The target is a DUF1491 domain-containing protein from Alphaproteobacteria.

Target sequence: MSLKAKMIVDIIRWSLERQGIQVYIEHKGDSDAGAIFIKHDKGGGLYDVYHRVNDNNIGKKIQFLKTFKEENLNIFFKKQTDIDGDLWLIEVVSKGFDLHSLFLKQDL

Starting nanobody binder, numbered sequentially along the chain: QVQLVESGGGLVRPGGSLRLSCAASGSDFSTYAYGWYRQAPGKQRELVARIYVLSITEYADSVKGRFTISRDNAKNAVYLQMNSLKPEDTAVYYCNAQTVLSLDPDYWGQGTQVTVSS

This is the structural model for those sequences.
């Protein structure tokens, strides 16, 4: 089963915003096949970053990549967008919210 | 909290059609994603179709083009239109409700039998 990238982004935004969590589209990607990165602003200049993997053996699944300090994250995403201008970058802003557990449970 | 009751199963010949219904009660219907799952004897339960909030849909490859999931918010109902049925579609079909990106538990119906046979 395969959803278009924009549909996945829309589902994520709707689902988190209805829970009172602010979600921003920082970089708009290709609506059909754009890669998806999600950064979670945990506060204190720390970000957890997730990447959606296209893995048919276990379904399409958002995976934790790494925790970054803000400066290192900005460098990382500049490099990613220079290589692939079609990627989506979505920011989730919520201190103390356990986004990791939600992505482990959800098969998107 | 939601309660789910499936109906519309039965015996049908290959090539035939059935429409399954899932009545949802006891919650905010529009806030859930709904899925139809099926389980054949001796096999694991598998996702057949899911309809998300915003009416975005996805299908198992084995049913794509033959089955259609839909929802009716006014009737608090989810449907699975099954066309061009095959013996391989024989299974108990379950309705599922989930809150996407939430730790809330899933809700399941008790299932309805679909048998595709001569």
């Amino acid at each position: 089963m395969s959803l278009k990238a924009k549909m996945i982004v829309d589902i994520i935004r709707w689902s988190l915003e209805r829970q009172g969590i602010q979600v921003y589209i920082e970089h708009k990607g290709d609506s059909d096949a754009g890669a998806i990165f999600i950064k979670h602003d945990k506060g204190g200049g720390l970000y957890d970053v997730y990447h959606r993997v296209n893995d048919n053996n276990i379904g399409k699944k958002i995976q934790f990549l790494k925790t970054f300090k803000e400066e290192n994250l900005n460098i990382f995403f500049k490099k990613q967008t220079d290589i692939d201008g079609d990627l989506w970058l979505i920011e989730v802003v919520s201190k103390g919210f356990d986004l990791h557990s939600l992505f482990l449970k959800q098969d998107l | 909290q939601v309660q789910l009751v499936e109906s519309g199963g039965g015996l049908v010949r290959p090539g035939g059609s059935l429409r399954l219904s899932c009545a949802a009660s006891g919650s905010d219907f529009s806030t859930y994603a709904y899925g139809w799952y099926r389980q054949a004897p001796g096999k694991q339960r598998e996702l057949v179709a899911r309809i998300y909030v915003l009416s975005i849909t996805e299908y198992a490859d084995s049913v794509k083009g033959r089955f259609t999931i839909s929802r009716d918010n006014a009737k608090n109902a989810v449907y699975l239109q099954m066309n061009s049925l095959k013996p391989e579609d024989t299974a108990v079909y379950y309705c599922n409700a989930q809150t996407v990106l939430s730790l809330d538990p899933d809700y399941w119906g008790q299932g309805t039998q679909v048998t595709v046979s001569s």

All structures and binding effects described here are computed, not measured.

## Mutant 1

The binder's CDR3 residue Val100 packs against target Ser15, and its Asp104 makes a backbone hydrogen bond to target Lys105. How would V100I+D104Y change the interaction?

Prediction: It would weaken it greatly. No reliable binding pose emerges. Both side chains grow, so crowding is plausible.

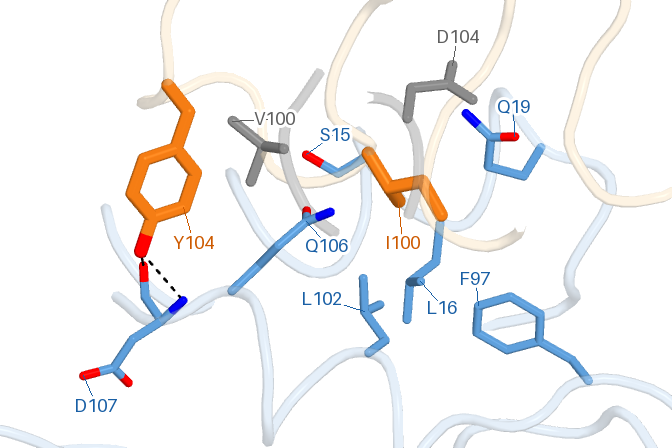
V100I+D104Y near target Ser15, Leu16 and Gln106, with old side chains gray, new ones orange and target residues blue. Only one of the repeated predictions is pictured each time, with dashes for its possible hydrogen bonds; the text follows the consensus of the predictions, so the two can differ.

## Mutant 2

The binder's Val100 rests on target Ser15, while its Asp106 grazes target Lys105. How does V100G+D106T alter recognition?

Prediction: Recognition worsens sharply, and the binder's placement becomes uncertain. Glycine removes a packing side chain and may loosen CDR3, though the lost charge could also matter.

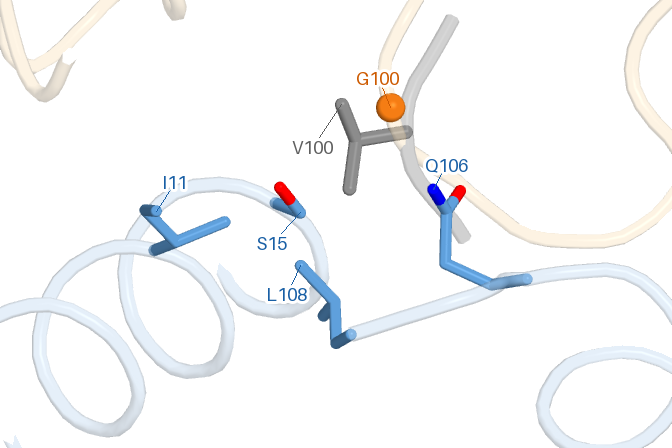
V100G, overlaid on the parent's pose, near target Ile11, Ser15 and Gln106.

## Mutant 3

In CDR2, Arg50 brushes target Asp107, and Tyr59 brushes target Met1. Is R50K+Y59M better, worse or the same as the parent sequence for binding?

Prediction: About the same, so the parent stays. Met59 still brushes Met1, and Lys50 finds no lasting partner. Such marginal contacts probably contribute little.

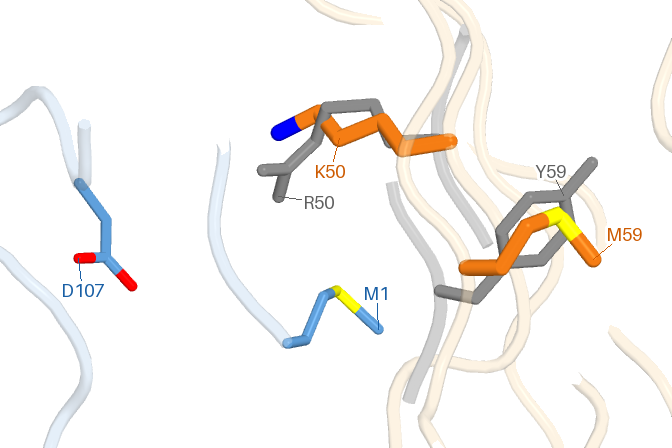
R50K+Y59M with target Met1 and Asp107.

## Mutant 4

Ile56 in CDR2 packs against target Met7 and Ile11, and Leu103 in CDR3 against target Ser101 and Leu102. What would I56F+L103G do to the interaction?

Prediction: It would weaken it severely, leaving no dependable pose. A rigid ring may fit the helix poorly, while glycine strips away a hydrophobic contact. Either could be responsible.

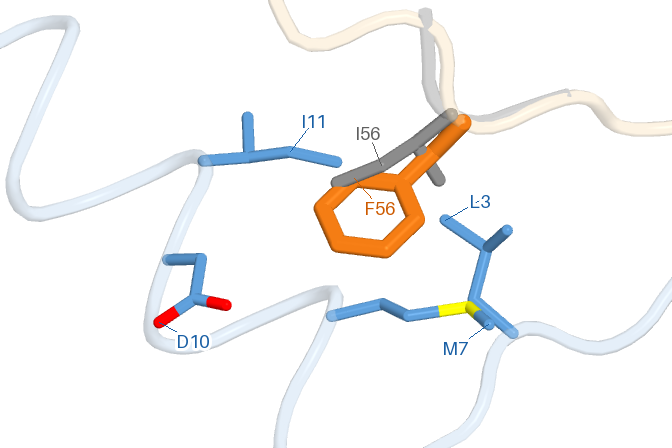
I56F, overlaid on the parent's pose, near target Met7, Asp10 and Ile11.

## Mutant 5

The binder's Ile56 covers target Met7 and Ile11, whereas its Tyr59 hardly reaches target Met1. How does I56R+Y59L affect recognition?

Prediction: Recognition is much worse, with no convincing pose. The likelier cause is arginine, which brings bulk and charge to a nonpolar patch.

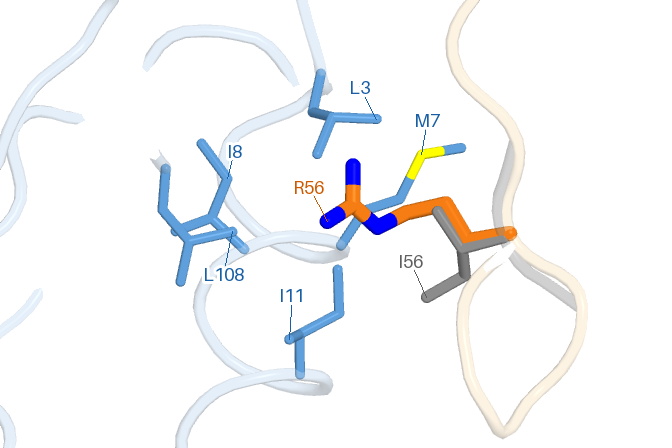
I56R, overlaid on the parent's pose, near target Leu3, Met7 and Ile11.

## Mutant 6

Leu101 in CDR3 nestles among target Ile12, Ser15, Leu16, Leu102, Phe103 and Gln106, with backbone hydrogen bonds to Gln19 and Gln106. The binder's Tyr59 skims target Met1. Does Y59R+L101I bind better, worse or the same?

Prediction: Worse, and the pose is uncertain. Isoleucine branches closer to the backbone than leucine, which may spoil the pocket fit, although Arg59 could share the blame.

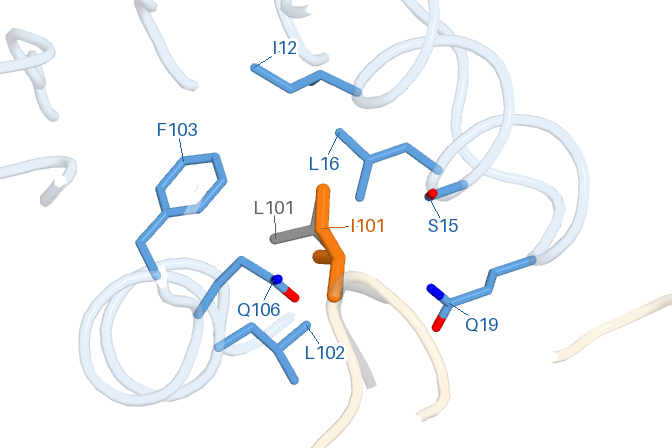
L101I among target Ile12, Leu16, Leu102 and Phe103.

## Mutant 7

Val53 in CDR2 leans on target Trp14, and Gln98 in CDR3 hydrogen-bonds to target Gln106. How would V53I+Q98L change the interaction?

Prediction: It would weaken it, with no trustworthy pose. Leucine cannot make the side-chain hydrogen bond, and isoleucine may crowd Trp14.

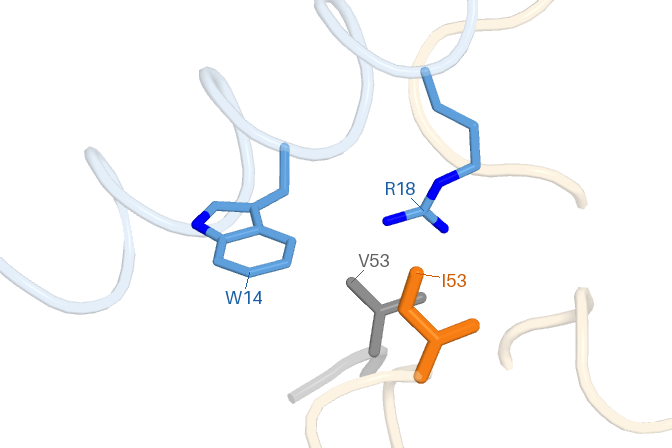
V53I beside target Trp14 and Arg18.

## Mutant 8

In CDR2, Ile56 contacts target Met7 and Ile11, and Glu58 lies against target Met1 and Leu3. How does I56W+E58F alter recognition?

Prediction: Recognition deteriorates badly, and no clear pose emerges. Two aromatic rings may be too bulky here. Every mutant that enlarges Ile56 has fared poorly, though each carries a second edit.

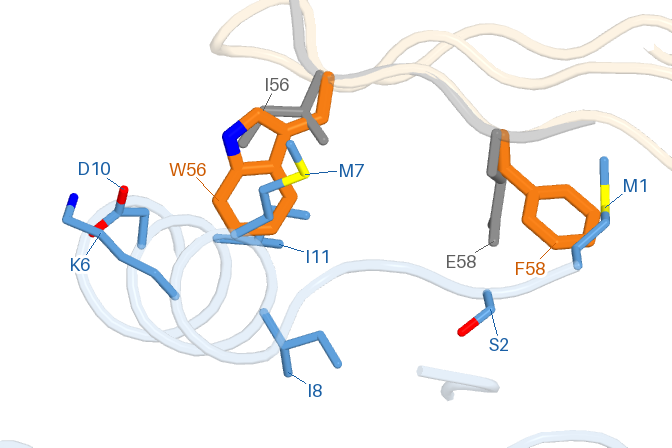
I56W+E58F, overlaid on the parent's pose, near target Met1, Met7 and Ile11.

## Mutant 9

The binder's Thr57 just reaches target Leu3, while its Leu101 fills the pocket between the target's helices. Is T57L+L101T better, worse or the same for binding?

Prediction: Far worse, without a credible pose. Threonine is smaller and more polar than leucine and, like isoleucine, branches early. The pocket probably prefers leucine's shape, though Leu57 may contribute.

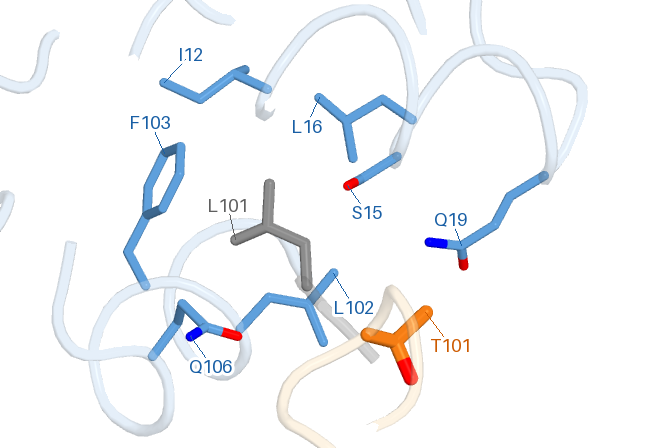
L101T, overlaid on the parent's pose, among target Ile12, Leu16, Leu102 and Phe103.

## Mutant 10

In CDR3, Thr99 lightly touches target Arg18 and Gln106, and Asp104 makes its backbone hydrogen bond to target Lys105. What would T99L+D104E do to the interaction?

Prediction: It would strengthen it greatly, and this mutant becomes the parent sequence. Glu104 keeps the backbone bond, while Leu99 has no persistent target contact. Elsewhere, the binder's Thr31 gains packing on Trp14, its Arg50 forms a salt bridge with Asp107, and its Ser102 loses a backbone bond to Lys105.

The edited residues' contacts do not explain the gain. The loops may settle differently, but neither edit can be credited alone.

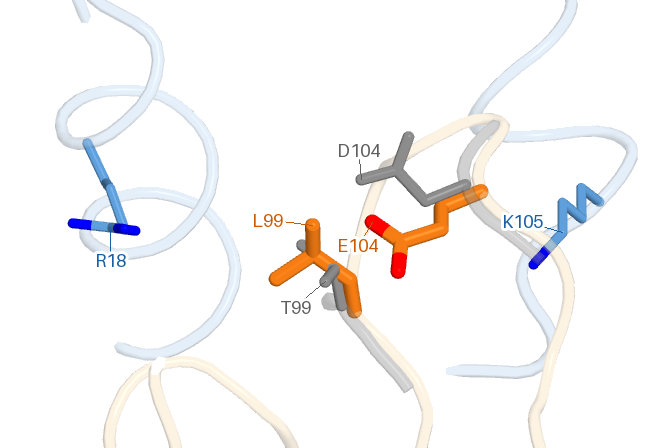
T99L+D104E with target Arg18 and Lys105.

## Mutant 11

In CDR2, Arg50 now pairs with target Asp107, and Leu54 packs against target Asp10 and Trp14. How does R50K+L54A affect recognition?

Prediction: Recognition worsens greatly. Lys50 only grazes Gln106, and Ala54 loses hold of the target. The binder's Thr31 and Tyr52 also lose their packing on Trp14 and Leu108, respectively. Shortening Leu54 is the likelier cause, since R50K was tolerated earlier, albeit before the salt bridge formed.

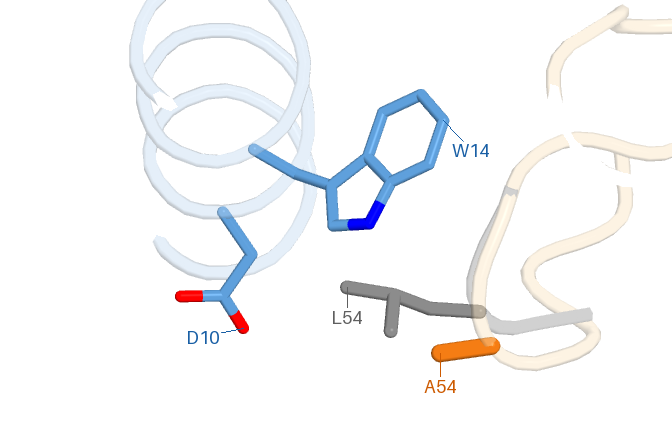
L54A beside target Asp10 and Trp14.

## Mutant 12

Ser55 in CDR2 has no regular target contact, and the binder's Gln98 hydrogen-bonds to target Gln106. Does S55D+Q98R bind better, worse or the same?

Prediction: About the same, and neither edit is kept. Asp55 remains uninvolved, while Arg98 forms a salt bridge with Asp107. The binder's Arg50 loses its own bridge there, and its Leu101 loses the backbone bond to Gln106, so gains and losses may cancel.

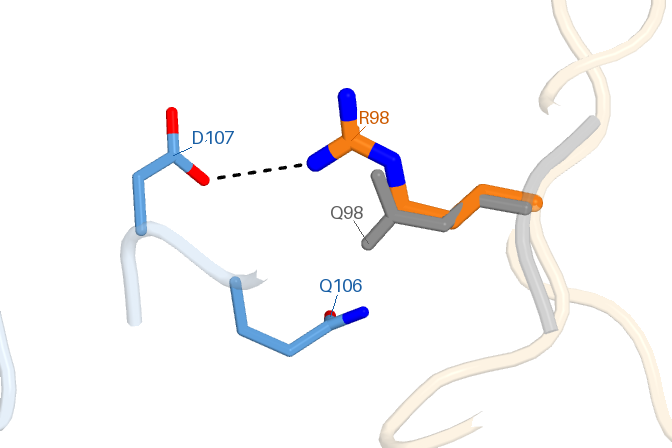
Q98R with target Gln106 and Asp107.

## Mutant 13

In CDR3, Ser102 skims target Leu102 and Lys105, and Leu103 packs against target Ser101 and Leu102. How would S102G+L103F change the interaction?

Prediction: It would weaken it drastically, leaving the pose unresolved. Glycine may make the loop too flexible, or phenylalanine may fit poorly where leucine sat.

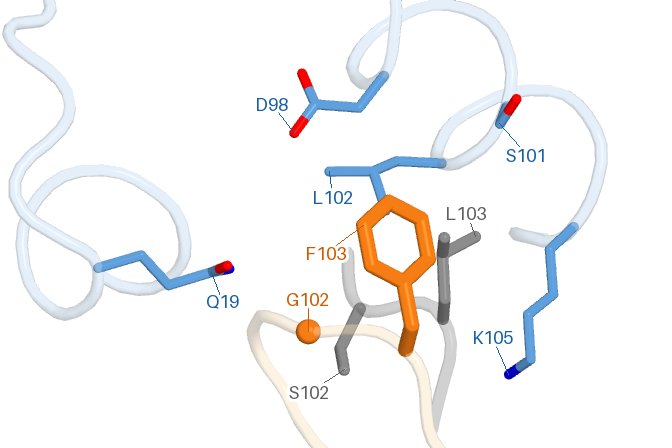
S102G+L103F, overlaid on the parent's pose, near target Ser101, Leu102 and Lys105.

## Mutant 14

Asp28 in CDR1 makes no sustained target contact, and the binder's Tyr59 only grazes target Met1. How does D28E+Y59I alter recognition?

Prediction: Recognition is essentially unchanged, and the parent stays. Glu28 remains out of contact and Ile59 still grazes Met1, suggesting that both positions are peripheral.

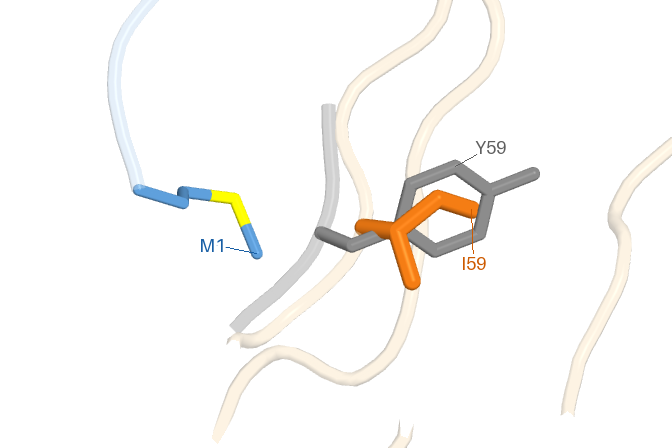
Y59I beside target Met1.

## Mutant 15

Tyr52 in CDR2 spans target Leu3, Ile11 and Leu108, and the binder's Gln98 bonds to target Gln106. Is Y52I+Q98K better, worse or the same for binding?

Prediction: Much worse. Ile52 retains only Ile11, and Lys98 scarcely reaches Gln106, although the binder's Ser102 regains its backbone bond to Lys105. Isoleucine probably lacks the ring's reach, and lysine forms no salt bridge to offset the lost hydrogen bond.

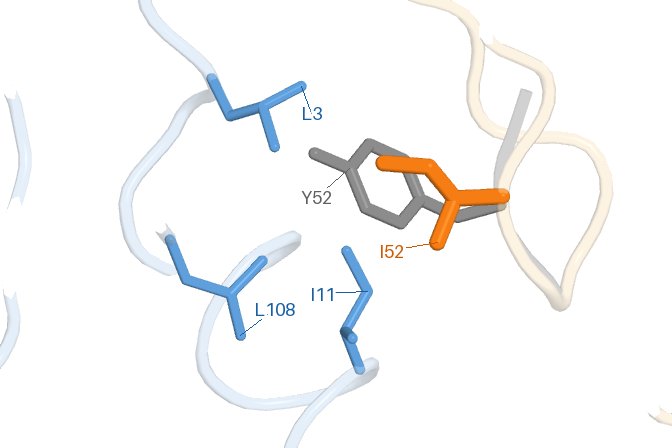
Y52I with target Leu3, Ile11 and Leu108.

## Mutant 16

Thr31 in CDR1 packs against target Trp14 and Arg18, and Glu58 in CDR2 against target Met1 and Leu3. What would T31I+E58L do to the interaction?

Prediction: It would strengthen it, and both edits are kept. Ile31 holds the same partners, and Leu58 adds Ser2 to Met1 and Leu3, while the binder's Arg50 loses its salt bridge. Moderately sized nonpolar side chains plausibly suit these largely hydrophobic surfaces, though their separate effects are unknown.

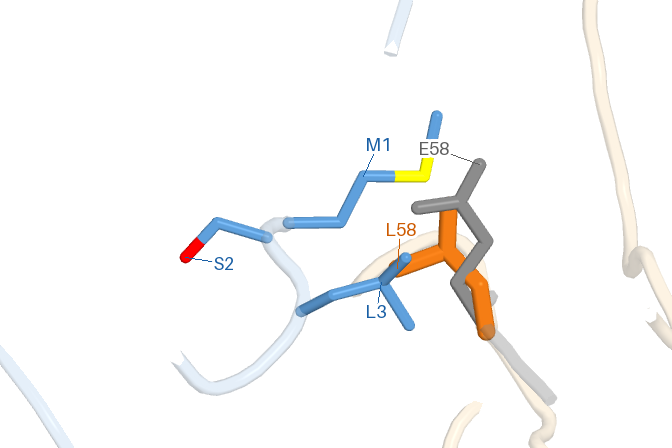
E58L against target Met1, Ser2 and Leu3.

## What the target wants

The best design carries T31I+E58L+T99L+D104E. It has a confidently modelled interface and is predicted to bind far better than the starting nanobody.

Final sequence: QVQLVESGGGLVRPGGSLRLSCAASGSDFSIYAYGWYRQAPGKQRELVARIYVLSITLYADSVKGRFTISRDNAKNAVYLQMNSLKPEDTAVYYCNAQLVLSLEPDYWGQGTQVTVSS

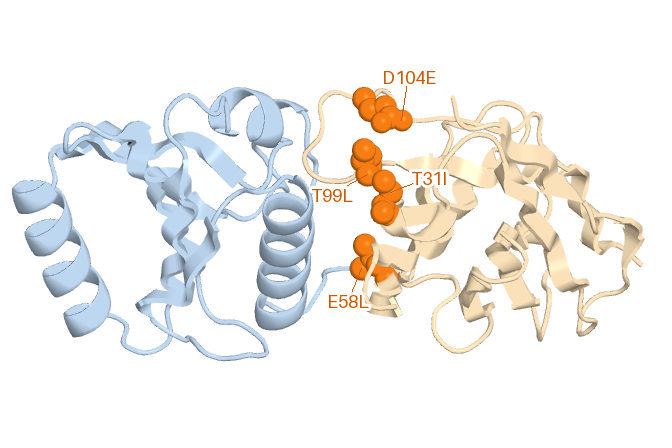
The final complex, with the target pale blue, the binder pale orange and the changed side chains as orange spheres.

The predictions favor closely fitted hydrophobic packing. In CDR3, that means Leu101 in the pocket between the target's helices, flanked by Val100 and Leu103. In CDR2, it means Tyr52's ring across target Leu3, Ile11 and Leu108, and a compact Ile56 on target Met7 and Ile11. The binder's Ile31, Val53 and Leu54 gather around target Trp14, while its Leu58 and framework Leu47 cover the target's N-terminus.

Polar contacts complete the modelled interface: the binder's Gln98 bonds to target Gln106, and its residues 101, 102 and 104 make backbone bonds to target Gln19, Lys105 or Gln106. Leu99 and Glu104 are favored as a pair, while a salt bridge to target Asp107 appears optional.

Binder positions 28, 55 and 59 seem to tolerate some change. Although every edit was tested with a partner, the predictions argue against bulk or charge at 56, early branching at 101, shrinking 52 or 54, and glycine in the contacting stretch of CDR3.